The target is the sulfur carrier subunit of molybdopterin synthase, a small protein that supplies sulfur for molybdenum cofactor biosynthesis.

Target sequence: MAVEILYFAWVRQKVGKGAERIALPPGATDIAGLMAHLAAQSPGHAEAFAHGKQIRAAVNQEFVAPGHPVKDGDEVAFFPPVTGG

The site spans a sheet face bearing L6, F8, A58 and F79, a helix carrying R12, the Q61–F63 loop and the tail around V82. A 94-residue minibinder meets it mainly through its third and fourth helices.

Starting binder sequence: GKKERKAAKKKLKELDKAMKKAEKVSVKDFEKAADKVVDIMDEIGKLLGLKLLRKQLKLLRKDVKEAAKEGSSGRRRSLVGLALKRKFIKMQLQ

This is the structural model for those sequences.
């Protein structure tokens, strides 16, 4: 099971890359679980996702909440909050 | 106000055209097409007083410039970023 991850703005800078494809472990079935998994990948990931409440997500270009499911082939974007969103 | 919202809705149609062009151009022309999209978004931000959006558009413009050096993956990331900002703008005009 694999997902494409896109990182924007300060999230991208802390992670150190703009994109990556990852294998999703069986227990990481939603955005919150994916974020926890990503936080463990490197010090940069840990630093970025330590501020998880300041990170928003989109799945296949639709804004989503942390409880939204993630499935094989999804494109998940992480970015800072926007006004009104 | 009301005048600014009407002007912004008209600019949204221009934004849609510019987005379609950015999706179609070659990697060589992508940065210029994407910059035009960001310019239109910034004008809408001015009309609607969306200061945080305008600040984030400066960062997105930098991402577009860096993406031009990364080839197809950078282009994809930029297109997704533009699409999300367009969606946010459309939400503000509902």
């Amino acid at each position: 099971m694999a997902v494409e991850i896109l990182y924007f703005a300060w999230v991208r800078q802390k992670v150190g890359k703009g994109a990556e494809r990852i294998a999703l472990p069986p227990g990481a079935t939603d955005i919150a679980g994916l974020m926890a998994h990503l936080a463990a990948q490197s010090p940069g990931h840990a630093e970025a996702f330590a501020h998880g409440k300041q990170i928003r997500a989109a799945v296949n270009q639709e804004f989503v909440a942390p409880g939204h499911p993630v499935k094989d082939g999804d494109e998940v974007a992480f970015f800072p909050p926007v006004t009104g969103g | 106000g009301k005048k600014e919202r009407k002007a912004a809705k008209k600019k949204l149609k221009e934004l849609d055209k510019a987005m379609k062009k950015a999706e179609k151009v070659s990697v060589k022309d992508f940065e210029k097409a994407a910059d035009k999209v960001v310019d239109i978004m910034d004008e809408i931000g001015k009309l609607l007083g969306l200061k945080l959006l305008r600040k984030q558009l400066k960062l997105l413009r930098k991402d577009v410039k860096e993406a031009a050096k990364e080839g197809s993956s950078g282009r994809r990331r930029s297109l997704v970023g533009l699409a999300l900002k367009r969606k946010f703008i459309k939400m503000q005009l509902q």

All structures and binding changes here are computed predictions, not experimental observations. Each round makes replacements in the best binder so far, called the template.

## Round 1: L52→K and L84→I

Binder L52, on helix 3, rests against target V82 and T83, while L84, on helix 4, sits among target A58, Q61, F63 and F79. With both replaced, predicted affinity falls. The lysine shifts to target T83 and G85, and the isoleucine reaches only F63 and F79. A beta-branched side chain may fit this patch less well, though either replacement could be responsible.

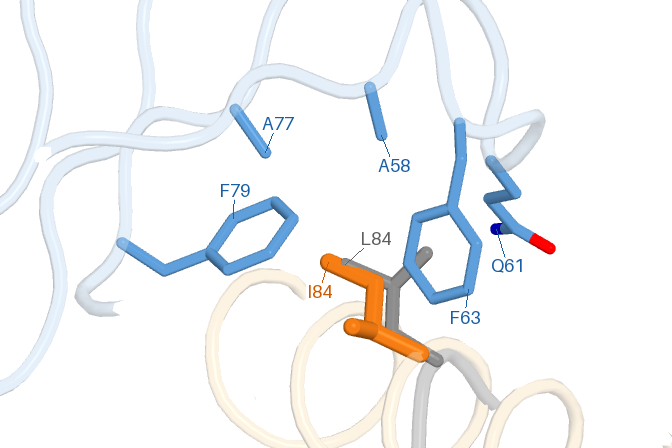
L84→I beside target A58, Q61, F63 and F79, with the old side chain gray, the new one orange and target residues blue. Here and below, any dashes link polar atoms that lie close in one sampled model; the text goes by what most predictions agree on, which may be fewer bonds.

## Round 2: V80→A and K87→R

On helix 4, V80 covers target L6 and F8, and K87 pairs with target E62 while leaning on F63. Predicted affinity is far lower, and the variant cannot be placed reliably on the target. Alanine plausibly leaves the hydrophobic sheet poorly covered, but there are no contacts to check.

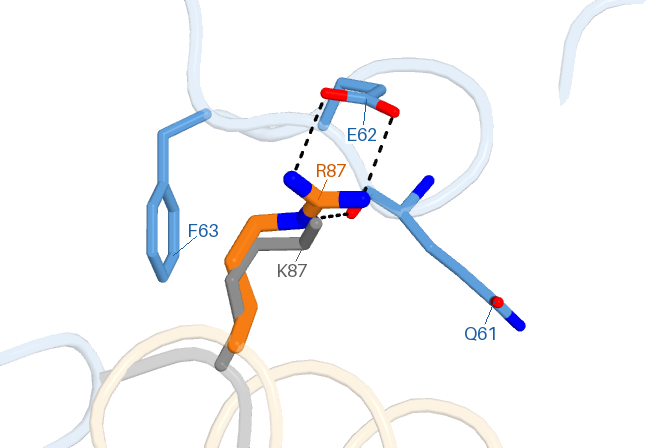
K87→R near target Q61, E62 and F63.

## Round 3: Q56→T and A67→D

On helix 3, Q56 hydrogen bonds to the backbone of target P81 and touches V82, while A67 has no lasting partner. The modelled interface improves, and this becomes the template. T56 keeps only the V82 contact, and D67 forms a salt bridge with target R12. The added charge pair probably outweighs the lost hydrogen bond and some lost packing elsewhere, although neither replacement is tested alone.

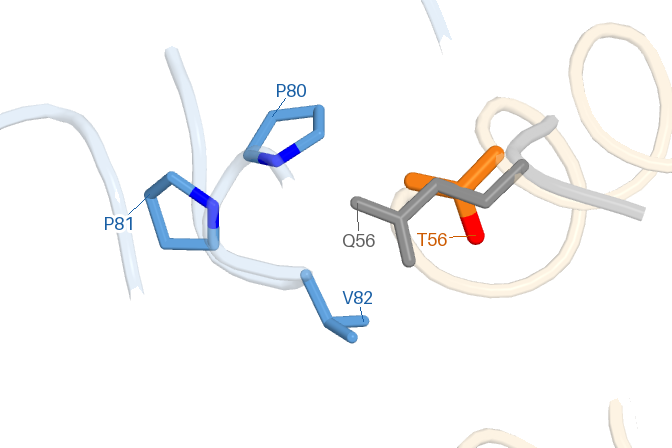
Q56→T beside target P80, P81 and V82.

## Round 4: L84→E and F88→Y

Binder L84 occupies the patch around target F63 and F79, and F88, a turn along, touches target V82. Predicted affinity falls sharply. The tyrosine gains hydrogen bonds to the backbone of target T83 and G84, but the glutamate loses A58 and Q61, and binder K87 loses its salt bridge. Burying a carboxylate against two aromatic rings likely costs more than the new bonds repay.

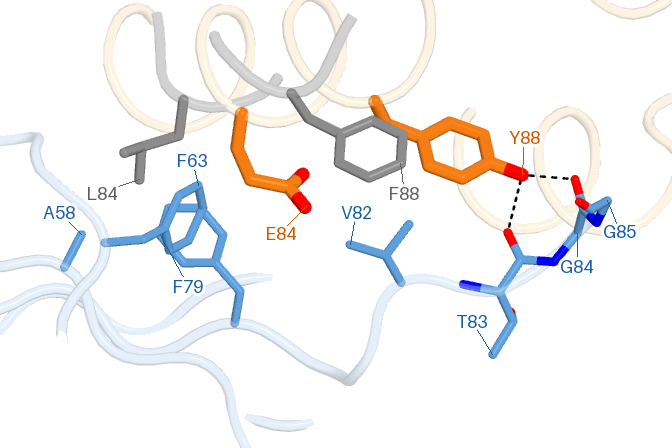
L84→E and F88→Y with target A58, F63, F79 and V82 through G85.

## Round 5: L59→K and G81→M

L59 on helix 3 contacts target A9, and G81 on helix 4 just grazes target F8. The variant is inferior by the score. Methionine reaches target F8 and F79, but lysine finds no stable partner, and binder D63 loses its hydrogen bond to the A9 backbone. The losses around A9 may outweigh the added packing.

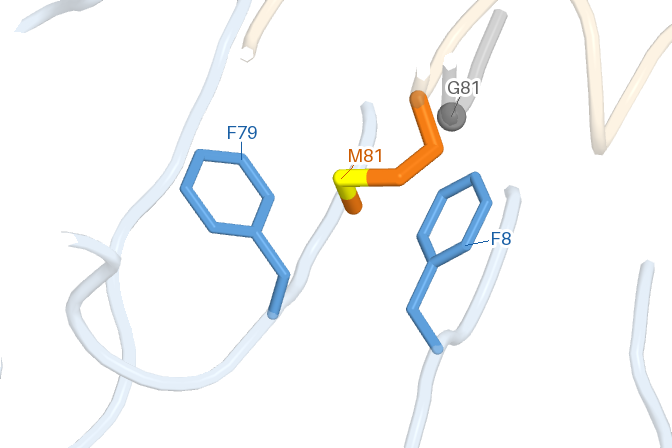
G81→M next to target F8 and F79.

## Round 6: K62→N and L84→S

Binder K62, on helix 3, makes no consistent target contact, whereas L84 fills its largely hydrophobic patch. Predicted affinity is much lower, with no dependable binding geometry. The small, polar serine is the likelier cause, since it cannot supply leucine's nonpolar bulk.

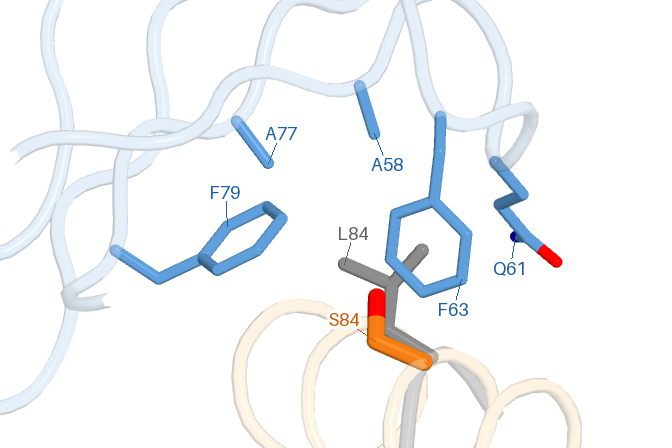
L84→S overlaid on the template's pose, with target A58, Q61, F63 and F79.

## Round 7: T56→E and D63→W

On helix 3, T56 touches target V82, and D63 holds both the target's A9 backbone and its R12 side chain. The modelled interface deteriorates. E56 still meets V82, while tryptophan lies against target A9, R12 and Q13. That packing seems a poor trade for a hydrogen bond and a salt bridge.

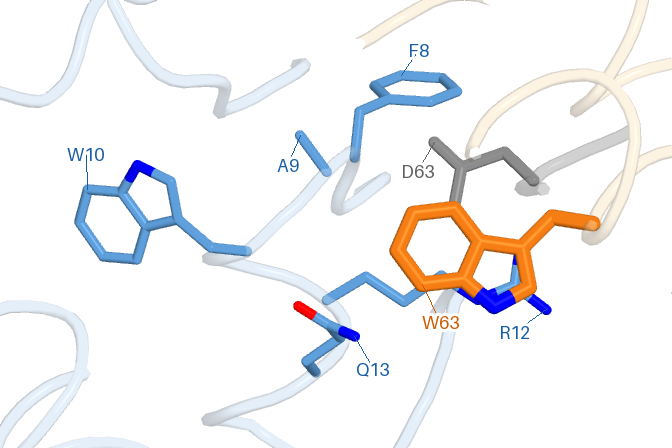
D63→W beside target A9, W10, R12 and Q13.

## Round 8: L52→E and V80→A

In the template, L52 contacts target T83, and V80 covers target L6 and F8. Predicted affinity falls steeply. The glutamate moves against target V82, the alanine only skims the sheet, and binder R76 loses its salt bridge to target E75. Both variants containing V80→A fare very poorly, suggesting that valine's bulk matters, though each carries a second replacement.

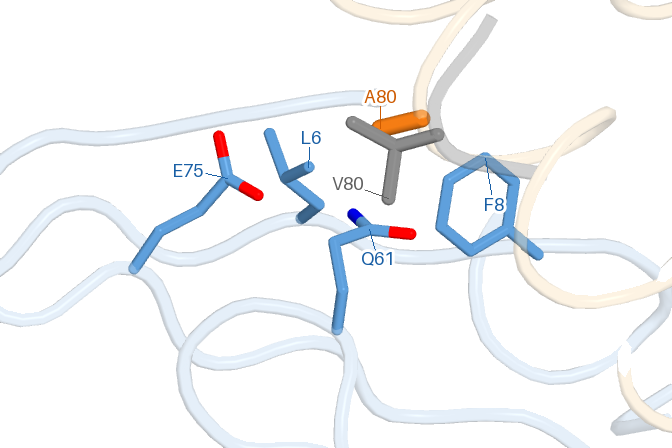
V80→A with target L6, F8, Q61 and E75.

## Round 9: R76→H and A83→R

On helix 4, R76 pairs with target E75, and A83 scarcely reaches target Q61. Predicted affinity rises, so both replacements carry forward. Histidine lies against E75 and hydrogen bonds to it, arginine hydrogen bonds to Q61, and binder V80 now touches Q61 too. Better-fitting polar contacts around the hydrophobic center may explain the gain.

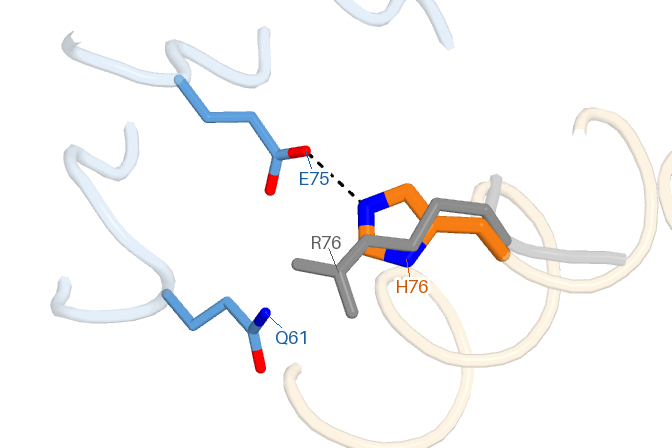
R76→H near target Q61 and E75.

## Round 10: R77→D and R83→A

Binder R77, on helix 4, stretches over target L6, F8 and G18, close to the similarly charged R12. Binder R83 bonds to target Q61. This pair is far inferior by the score and yields no trustworthy complex. Any relief of charge repulsion is apparently outweighed by shortening two side chains that provided packing and a hydrogen bond.

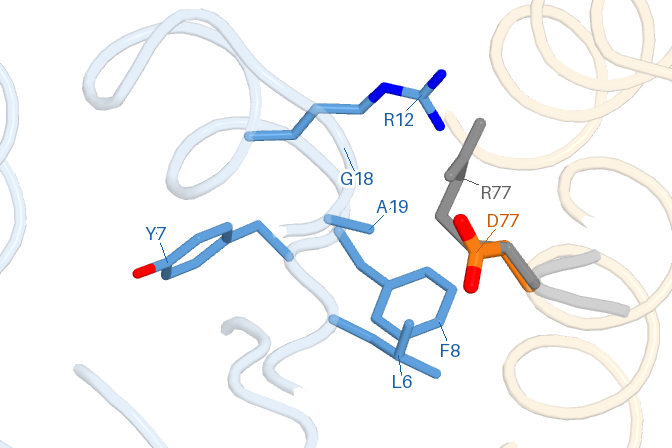
R77→D overlaid on the template's pose, with target L6, F8, R12 and G18.

## Round 11: L53→F and L84→Y

L53 on helix 3 brushes target V82 and T83, and L84 sits among target A58, Q61, F63 and F79. The modelled interface deteriorates badly. Phenylalanine settles on V82, and tyrosine adds target F8, A77 and a bond to the Q61 backbone, yet binder D63, H76 and M91 each lose a contact. The larger rings may gain local contacts by displacing the rest of the binder.

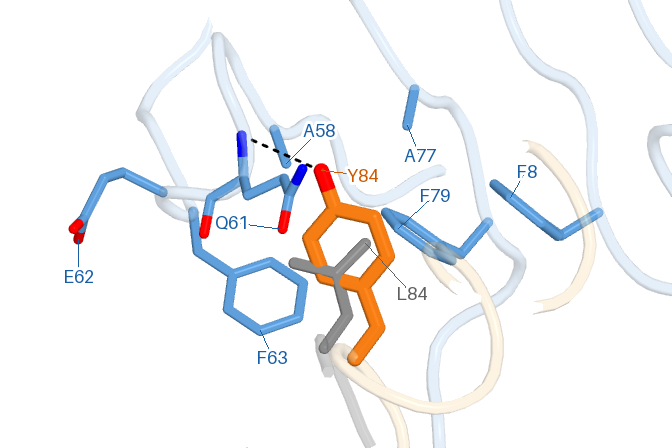
L84→Y among target F8, A58, Q61, F63, A77 and F79.

## Round 12: E66→A and R77→Y

E66 on helix 3 forms a salt bridge with target R12, while R77 lies across target L6, F8 and G18. Predicted affinity is lower. Alanine hardly reaches R12, and tyrosine bonds to target E4 and touches L6 and A19, leaving F8 and G18. The missing salt bridge, the altered packing or both could account for this.

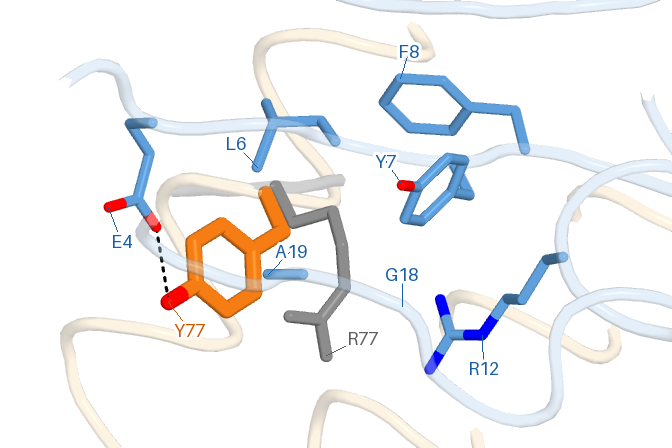
R77→Y with target E4, L6, F8, R12 and A19.

## Round 13: R83→M and L84→V

These binder neighbors both contact target Q61, with L84 also meeting A58, F63 and F79. Replacing them makes predicted affinity fall a long way, and no reliable placement emerges. Methionine cannot reproduce arginine's hydrogen bond, and the short, beta-branched valine probably underfills leucine's space.

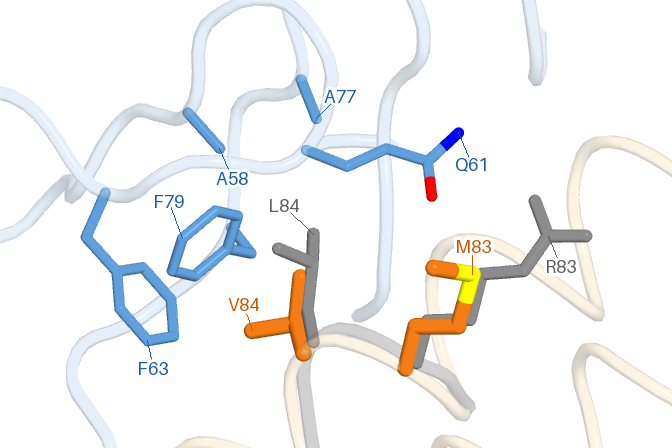
L84→V and R83→M overlaid on the template's pose, with target A58, Q61, F63 and F79.

## Round 14: L50→H and K85→M

L50, in a binder loop, touches target G84, and K85 on helix 4 grazes target V82. Predicted affinity is higher, making this the new template. Histidine hydrogen bonds to the V82 backbone and methionine meets target F79, while binder L59 and L60 gain contacts with target W10 and F8, respectively. Trading a charge for a flexible nonpolar chain plausibly extends the hydrophobic center.

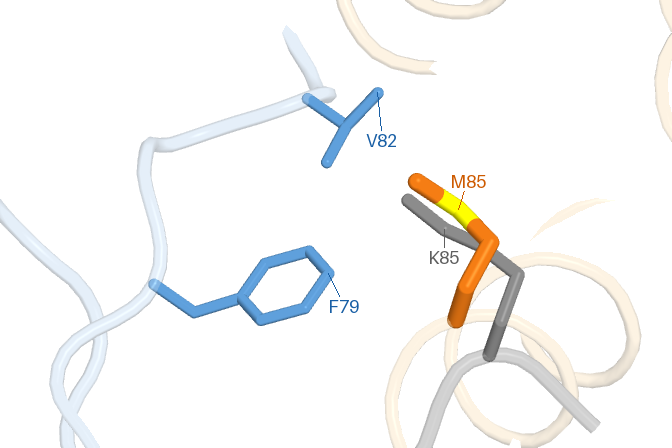
K85→M beside target F79 and V82.

## Round 15: H50→L and L52→D

Binder H50 bonds to the backbone of target V82, and L52 rests on the same residue. Predicted affinity is essentially unchanged, and the template stays. The restored leucine returns to target G84, and aspartate hydrogen bonds to target T83. This hints that M85 mattered more in the previous round, although the new bond could be compensating for histidine's.

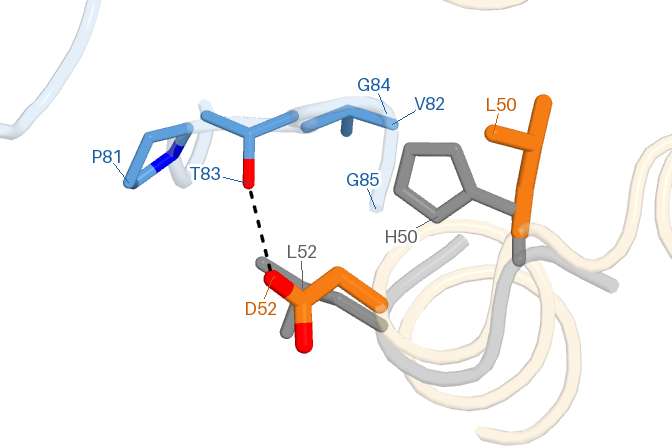
L52→D and H50→L along target P81 through G85.

## Round 16: L59→E and L84→K

Binder L59 lies against target A9 and W10, and L84 holds its usual patch. The result is inferior by the score. Glutamate keeps both contacts and bonds to the W10 backbone. Lysine bonds to the backbone of target Q61 and retains F63 and F79 but loses A58, while binder M85 comes off F79. The new bonds probably fail to pay for placing charges on nonpolar surfaces.

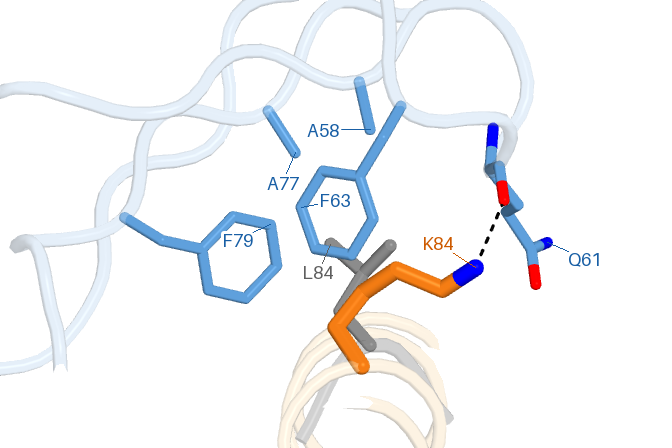
L84→K among target A58, Q61, F63 and F79.

## The final template

The best design comes from round 14 and carries L50→H, Q56→T, A67→D, R76→H, A83→R and K85→M. Its predicted affinity is far higher than the starting binder's, and its interface is modelled with confidence.

Final binder sequence: GKKERKAAKKKLKELDKAMKKAEKVSVKDFEKAADKVVDIMDEIGKLLGHKLLRKTLKLLRKDVKEDAKEGSSGRHRSLVGLRLMRKFIKMQLQ

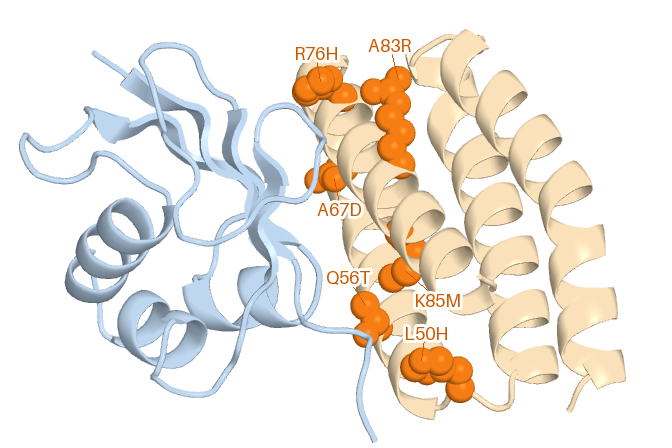
The final complex, with the target pale blue, the binder pale orange and side chains that differ from the start as orange spheres.

The predictions favor a closely fitted hydrophobic center: binder L84 against target A58, F63 and F79, V80 over target L6 and F8, and L59, L60 and M85 alongside. Every variant replacing L84 is predicted to bind less well, whether the substitute is smaller, larger, beta-branched or charged, though each includes another replacement.

Around that center, they favor acidic binder residues at 63, 66 and 67 facing target R12, a long side chain at 77, and polar partners for target E75, Q61 and E62, supplied by H76, R83 and K87. Binder H50, L52, L53, T56 and F88 hold the target's tail, where positions 50 and 52 show some tolerance. The changes to avoid appear to be shrinking binder 80, putting charge at 59 or 84, and giving up salt bridges to target R12.